# Reshaping a minibinder against LptE

The surface covered by this 80-residue minibinder took in a loop carrying a leucine and a proline, a neighbouring stretch of strands, and part of a helix. It belonged to LptE, the LPS-assembly lipoprotein from Opitutaceae. All structures and binding outcomes here were computational predictions rather than measurements, so experiments might tell a different story.

Target sequence: MPRYSFRVFSTLAIVSFFAGCSNYQLGTSSKLTITTLHVAPVKMVALVPQAEPIISTQLRTAFIQDGRLTLENYAAAADATLSVTIHDYYREVGTVRPGDTGLARKFIVTLTAEATLTDNRSGEDFFTARKMIVKRDVYTDSGQQQAEYQILPLLAEDLAAKASHAVLDTW

Starting binder: DFAKRVAEQFIRQLEKAKDNEETMQSNVDYYTRALREYPREQIEEVLRELIRVYREDDSLTPKQREALLELIRRLERLLQ

A model of the two together, with the target as the first chain:
């Protein structure tokens, strides 16, 4: 069993035998060289009014709560840049009411995005256009629009979790 | 660019509604409300693109065509 890696920043119950920091070794691991992150303004391709500030806040909150990376306001001050693009926002019929094929009981709301993590020192990507898809069920008992307005912050939180996981986990 | 993206997004929404009339009406309502927040000239560009799709897209079902026409009519009223 190797014992020379003792820095562990795991906060989840995934079993990890090894965590380590070797500041004097010439490693090829890119996560040993990233301590600062710039979260670029979210690019909105899809028509989703008011979504950009909600998603941006959730992205930043996820990294702040984790604490392993320091956020910088500018790419020039950061080791890496996270770029998130929102491509689509849609709802689809999930379940129709029993005996009534013309009325939906449940809709599924989907938000689709891509994330790119760029190494600011080399200009090359750690990953490019990684798809992130988040979904939430909406029940129509009180009207589709009222229920849907409450879902966007939850979708944004789920998206931020996927993005932070993509950045913070082993590549 | 904006108008084409919005029109494509709306058409995808119609396809995912699977001819469910309540869902299609809700989609029409949503896009009408969302586009109201945009500058008038961008709404006009979207309207033109939706009309082009209505005339040129052979793959729409009759119910999808009716929902698209309803959105077109609502945007015309919004611009009046």
């Amino acid at each position: 069993m190797p014992r020379y890696s003792f820095r562990v920043f795991s906060t989840l119950a995934i079993v990890s035998f090894f965590a380590g920091c070797s500041n004097y070794q010439l490693g090829t691991s890119s996560k040993l060289t990233i301590t600062t992150l710039h979260v670029a303004p979210v690019k909105m391709v899809a028509l989703v009014p008011q979504a950009e500030p909600i998603i941006s806040t959730q992205l930043r909150t996820a990294f702040i709560q984790d604490g392993r990376l320091t956020l910088e306001n500018y790419a020039a001050a950061a080791d890496a840049t996270l770029s998130v693009t929102i491509h689509d926002y849609y709802r689809e019929v999930g379940t129709v009411r029993p005996g009534d094929t013309g009325l939906a009981r449940k809709f599924i709301v989907t938000l689709t995005a891509e994330a790119t993590l760029t190494d600011n020192r080399s200009g090359e990507d750690f990953f490019t256009a990684r798809k992130m898809i988040v979904k939430r069920d909406v029940y129509t008992d009180s009207g589709q629009q009222q229920a849907e307005y409450q879902i966007l912050p939850l979708l944004a939180e789920d998206l931020a979790a996927k993005a932070s996981h993509a950045v913070l986990d082993t590549w | 660019d904006f108008a084409k993206r919005v029109a494509e997004q709306f058409i995808r929404q119609l396809e995912k509604a699977k001819d469910n009339e309540e869902t299609m009406q809700s989609n029409v309502d949503y896009y009408t409300r969302a586009l109201r927040e945009y500058p008038r000239e961008q709404i006009e560009e979207v309207l033109r693109e939706l009309i082009r799709v209505y005339r040129e897209d052979d793959s729409l079902t009759p119910k999808q065509r009716e929902a698209l026409l309803e959105l077109i009519r609502r945007l015309e009223r919004l611009l009046q």

The binder's first two helices lay across this surface, with several side chains gathered around target L47. Every swap was made in the binder, and each variant was compared with the baseline, the best design up to that point.

## 1. N20E/T23I

Binder N20, in the loop between those helices, rested on target V93, while T23 in helix 2 leaned on target F107. With both swapped, the variant ranked about level with the start, which stayed the baseline.

E20 added a salt bridge to target R105, and I23 reached both V93 and F107. Binder S26, however, lost its hydrogen bond to target R91, so gains and losses may have cancelled.

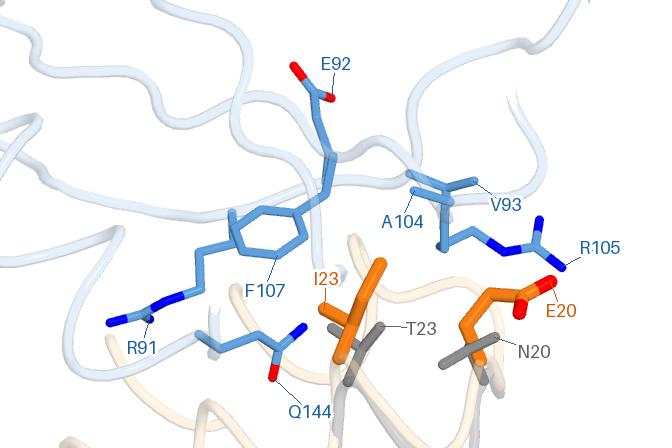
N20E/T23I near target V93, R105 and F107, with old side chains in gray, new ones in orange and target residues in blue. These views use one predicted model apiece and draw its polar contacts as dashes; the discussion ignores those that don't recur across predictions.

## 2. R5D

R5, in helix 1, only grazed target M44 and V45. Replacing it with aspartate improved the modelled interface, and R5D entered the baseline.

D5 had no lasting contact of its own. Elsewhere, binder Q9 and Y30 gained hydrogen bonds to the target backbone at V45 and L47 respectively, and binder E22 paired with target R105. The benefit was probably indirect, perhaps a small shift in how the helices sat.

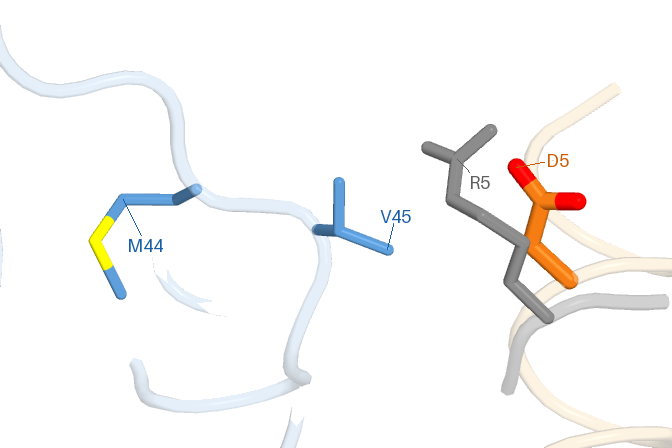
R5D beside target M44 and V45.

## 3. F2Y/E37D

F2, at the start of helix 1, sat against target L47, and E37 in helix 2 against target P49. This pair of swaps ranked far lower and was discarded.

Y2 merely brushed the target loop, the shorter D37 fell out of contact, and binder Y38 lost P49. A looser hold on this greasy loop was the likely cost, though the variant could not separate the two swaps.

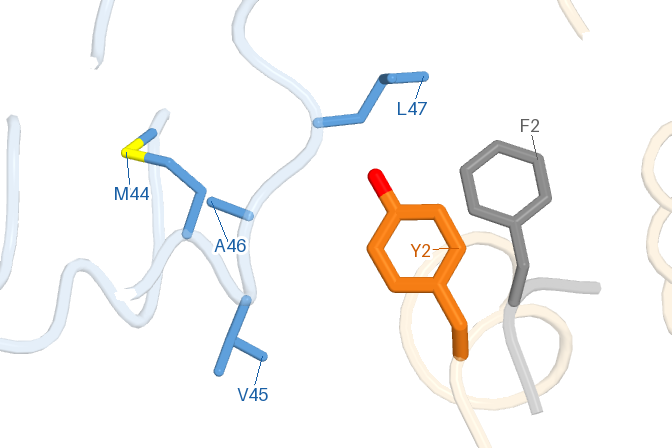
F2Y beside the target stretch from M44 to L47.

## 4. Y30F/Y38F/L60F

Y30 in helix 2 hydrogen-bonded to the backbone of target L47 and lay against Y89 and R91. Of the binder's loop residues, Y38 covered target L47 and P49, while L60 made no regular contact. The modelled interface deteriorated sharply, and the baseline held.

F30 still packed but had no hydroxyl for the backbone bond, F38 kept only L47, and F60 stayed off the target. The missing bond was a plausible cause, though not an isolated one.

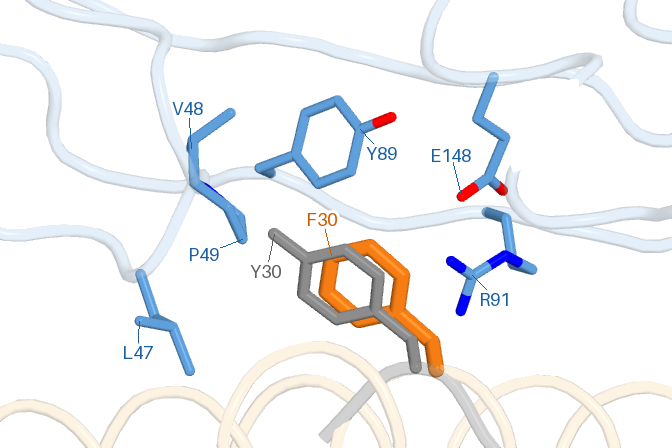
Y30F among target L47, P49, Y89 and R91.

## 5. D58K

Binder D58 sat in a loop away from the interface. Reversing its charge left the ranking essentially unchanged, and the swap was not kept. K58 did not engage the target either, which probably explained the indifference.

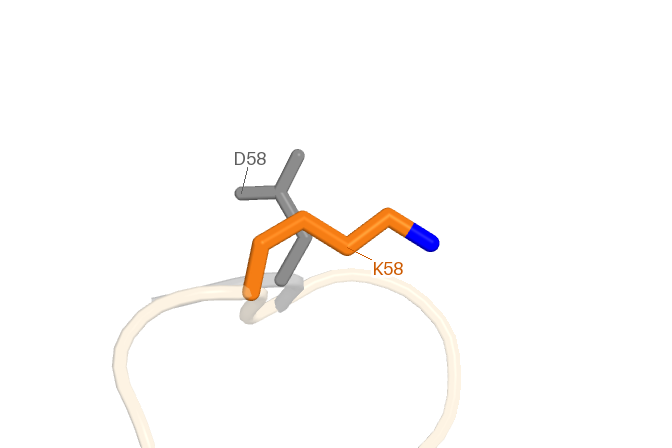
D58K, with no target residue near enough to be drawn.

## 6. Q13L

Q13 in helix 1 hydrogen-bonded to the backbone of target Y89 and packed against Y90. The leucine variant ranked lower and was dropped.

L13 retained the Y90 contact but could not form a side-chain hydrogen bond, and several helix 2 contacts rearranged. This strand edge seemed to favor a polar partner.

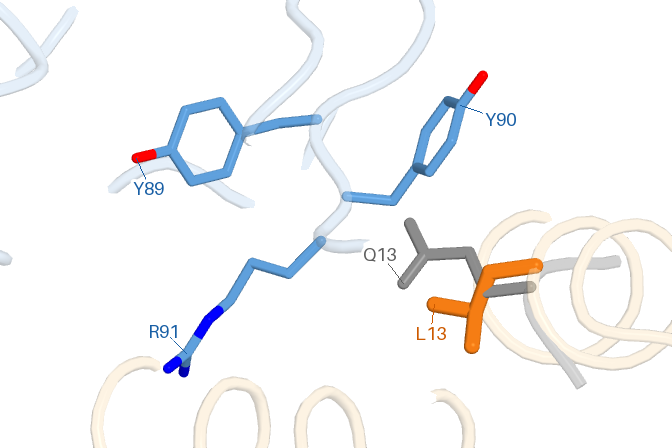
Q13L against target Y89, Y90 and R91.

## 7. K16E/Y30F/L35Y

K16 in helix 1 lay on target Y90. In helix 2, Y30 bonded to the backbone of target L47 and L35 touched its side chain. Swapping all three ranked far lower, so the baseline stood.

The model could not place this binder reliably, leaving no new contacts to read. A reversed charge, a missing hydroxyl or crowding at L47 could each have contributed.

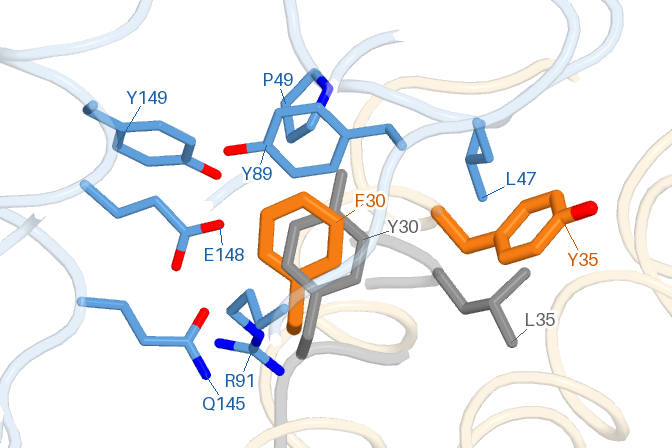
Y30F and L35Y near target L47, P49, Y89 and R91.

## 8. Q13H/N27Q/R33W

Q13 bonded to the backbone of target Y89. In helix 2, N27 hydrogen-bonded to target R91, while R33 touched Q145 and formed a salt bridge with E148. The variant ranked higher, and all three swaps joined the baseline.

H13 hydrogen-bonded to target D88 while still lying on Y90. The longer Q27 reached Y90 and the R91 backbone, and W33 spread across P49, Q145, E148 and Y149. Broader packing with polar bonding preserved may have outweighed the lost salt bridge, but no swap could claim the gain alone.

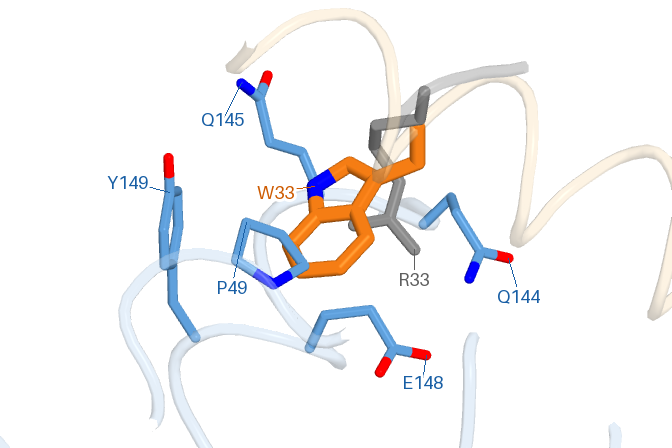
R33W beside target P49, Q145, E148 and Y149.

## 9. S26G/W33K

S26 in helix 2 hydrogen-bonded to target R91, and W33 spanned P49 and the target helix. The modelled interface was about as good after these swaps as before, and the baseline stayed.

G26 bonded to R91 through its backbone, while K33 touched only Q145. The contacts did not explain why so much lost packing cost so little, but tryptophan appeared dispensable in this combination.

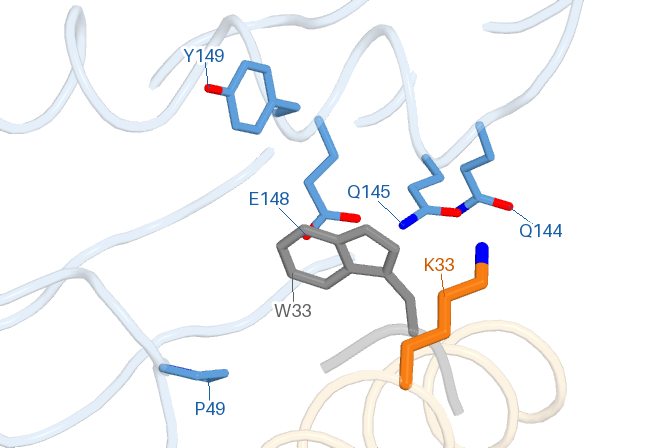
W33K near target P49, Q145, E148 and Y149.

## 10. E37D

E37 now touched target P49 and hydrogen-bonded to Y149. Shortening it to aspartate made little difference to the ranking, and the swap was set aside.

D37 lost both partners, suggesting that they contributed little. This also cast suspicion on F2Y in variant 3, although the baseline had changed since then.

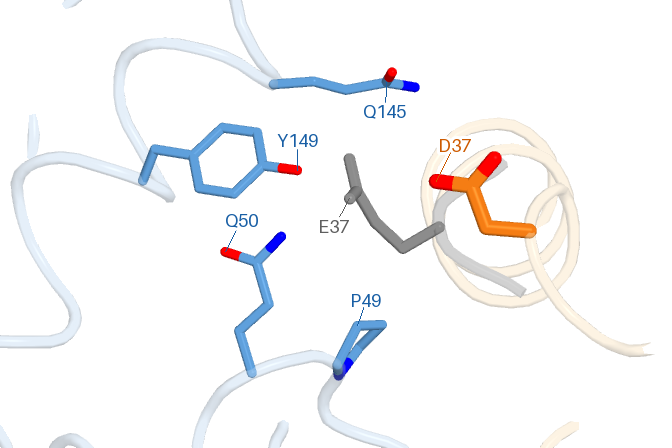
E37D near target P49 and Y149.

## 11. T23K/D29Y/L35Y

Along helix 2, T23 lay on target E92 and bonded to the V93 backbone, D29 skimmed target Q144, and L35 met L47. The variant ranked far below the baseline and was abandoned.

No trustworthy binding arrangement emerged, so any explanation was tentative. L35Y was shared with variant 7, hinting that tyrosine fitted poorly there, but it was never tested alone.

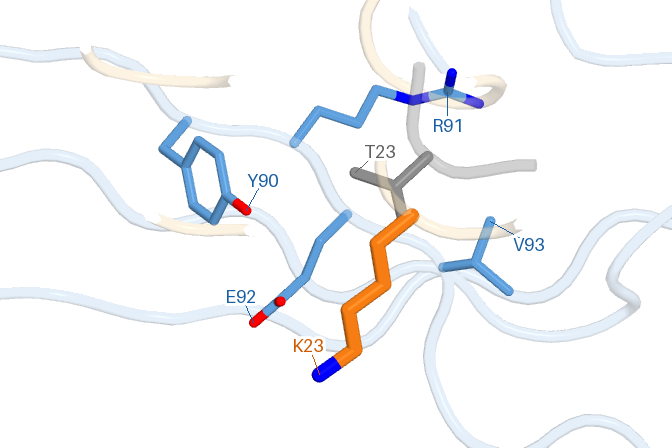
T23K beside the target stretch from Y90 to V93.

## 12. Y30F/W33Y/A34N

Y30 supplied its bond to the target L47 backbone, W33 covered P49 and the target helix, and A34 nestled against L47 and P49. Changing all three caused a large deterioration in the modelled interface, and none was kept.

F30 packed widely without the hydrogen bond, Y33 held only Q145, and N34 lost P49. Binder F2 also came off L47. Since position 33 had tolerated lost packing before, the missing hydroxyl and the larger, polar N34 were likelier causes.

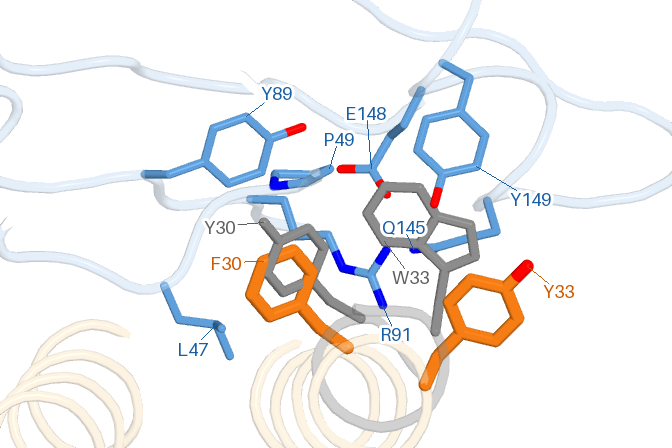
Y30F and W33Y among target L47, P49, Y89 and Q145.

## 13. I11A

I11 in helix 1 had no persistent target partner. Trimming it to alanine left the ranking much as it was, and isoleucine remained in the baseline. A11 was equally uninvolved, so the position probably mattered little to predicted binding.

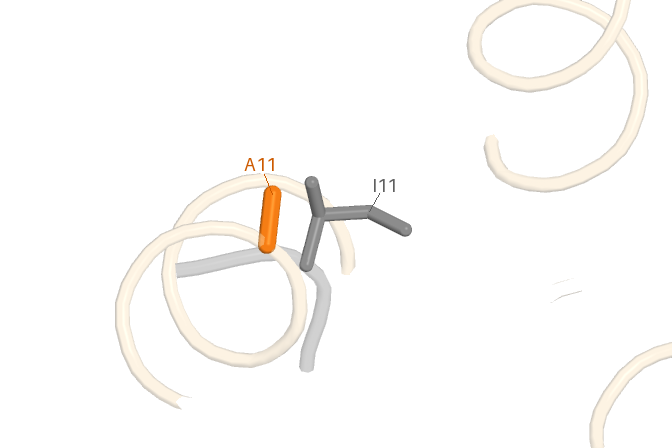
I11A, with no target residue within drawing range.

## 14. S26V/E37Q

S26 hydrogen-bonded to target R91, while E37 touched P49 and bonded to Y149. Together, these swaps improved the modelled interface and were carried forward.

V26 traded the hydrogen bond for packing against R91 and F107. Q37 kept P49 without the Y149 bond, and binder Y38 regained P49. Valine plausibly suited the aromatic ring and the arginine's hydrocarbon stem, though its share of the gain was unknown.

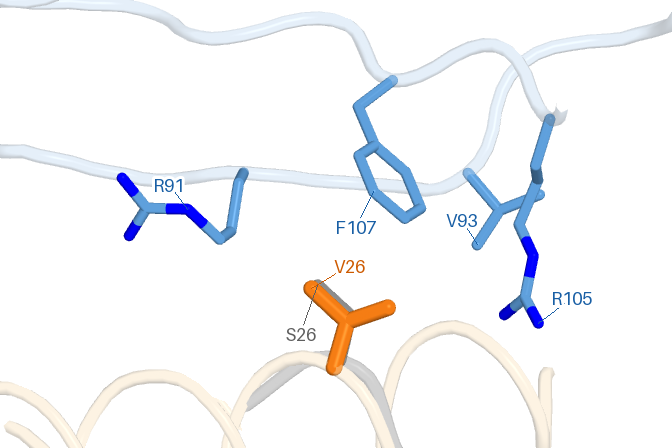
S26V beside target R91 and F107.

## 15. E22V/Y30M/W33F

E22 in helix 2 touched target V93 and formed a salt bridge with R105. Y30 bonded to the L47 backbone, and W33 lay on P49, Q145 and E148. The ranking fell a long way, leaving the baseline in place.

V22 kept only V93, M30 shifted to R91 and Q145, and F33 rested on Q145 and Y149. Losing both the salt bridge and the backbone bond probably outweighed the remaining nonpolar contacts.

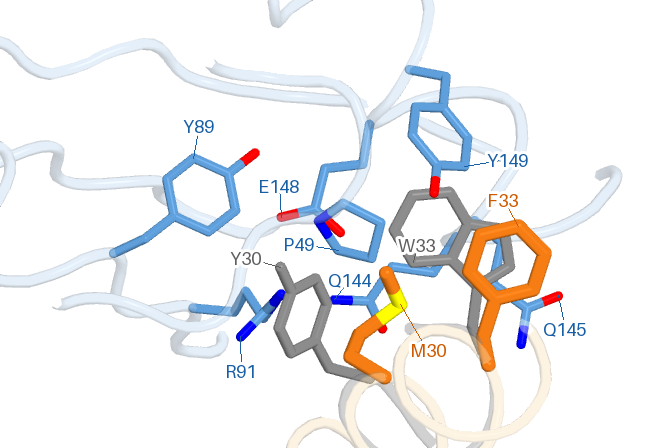
Y30M and W33F near target P49, R91, Q145 and Y149.

## 16. H13Y/Y31I

H13 bonded to target D88 and lay on Y90, while Y31 in helix 2 pressed against L47. This variant ranked far lower and was not adopted.

Y13 kept both partners and added a bond to the Y89 backbone, but I31 scarcely reached L47. Uncovering that leucine seemed the likelier problem, although strain from the larger Y13 could not be excluded.

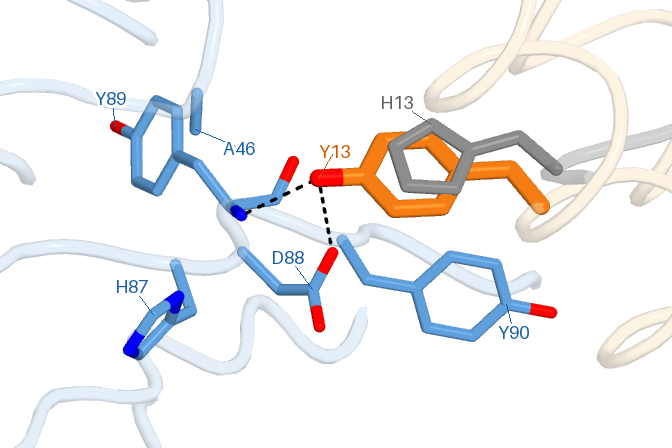
H13Y beside target D88, Y89 and Y90.

## What the predictions favored

The best design was variant 14, carrying R5D/Q13H/S26V/N27Q/R33W/E37Q. It ranked far higher than the start, and its interface was predicted with confidence.

Final binder: DFAKDVAEQFIRHLEKAKDNEETMQVQVDYYTWALRQYPREQIEEVLRELIRVYREDDSLTPKQREALLELIRRLERLLQ

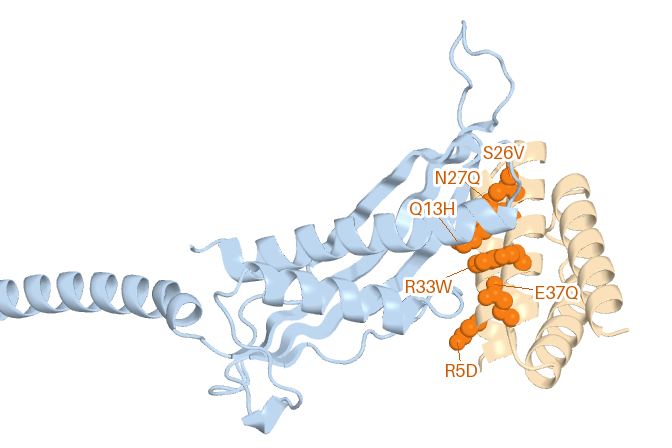
The final complex, with the target in pale blue, the binder in pale orange and side chains that differ from the start as orange spheres.

The predictions favored enclosing target L47 and P49 with nonpolar and aromatic side chains, supplied by binder F2, V6, Y31, A34, L35 and Y38. They also favored tyrosine at binder position 30, whose hydroxyl reached the L47 backbone. Every variant lacking it ranked far lower, though always alongside other swaps.

Along the target strands, the preferred binder had a hydrogen-bonding residue at 13 near D88 and Y90, glutamine at 27 for the R91 backbone, a compact hydrophobe at 26 beside F107, and glutamate at 22 facing R105. Binder positions 33 and 37 were more forgiving, and position 5 did better with aspartate than arginine. The predictions argued against removing hydrogen bonds to the target backbone without replacement, thinning the cover over L47, or putting larger, more polar side chains at binder positions 2, 34 and 35, though those positions were only changed in combination with others.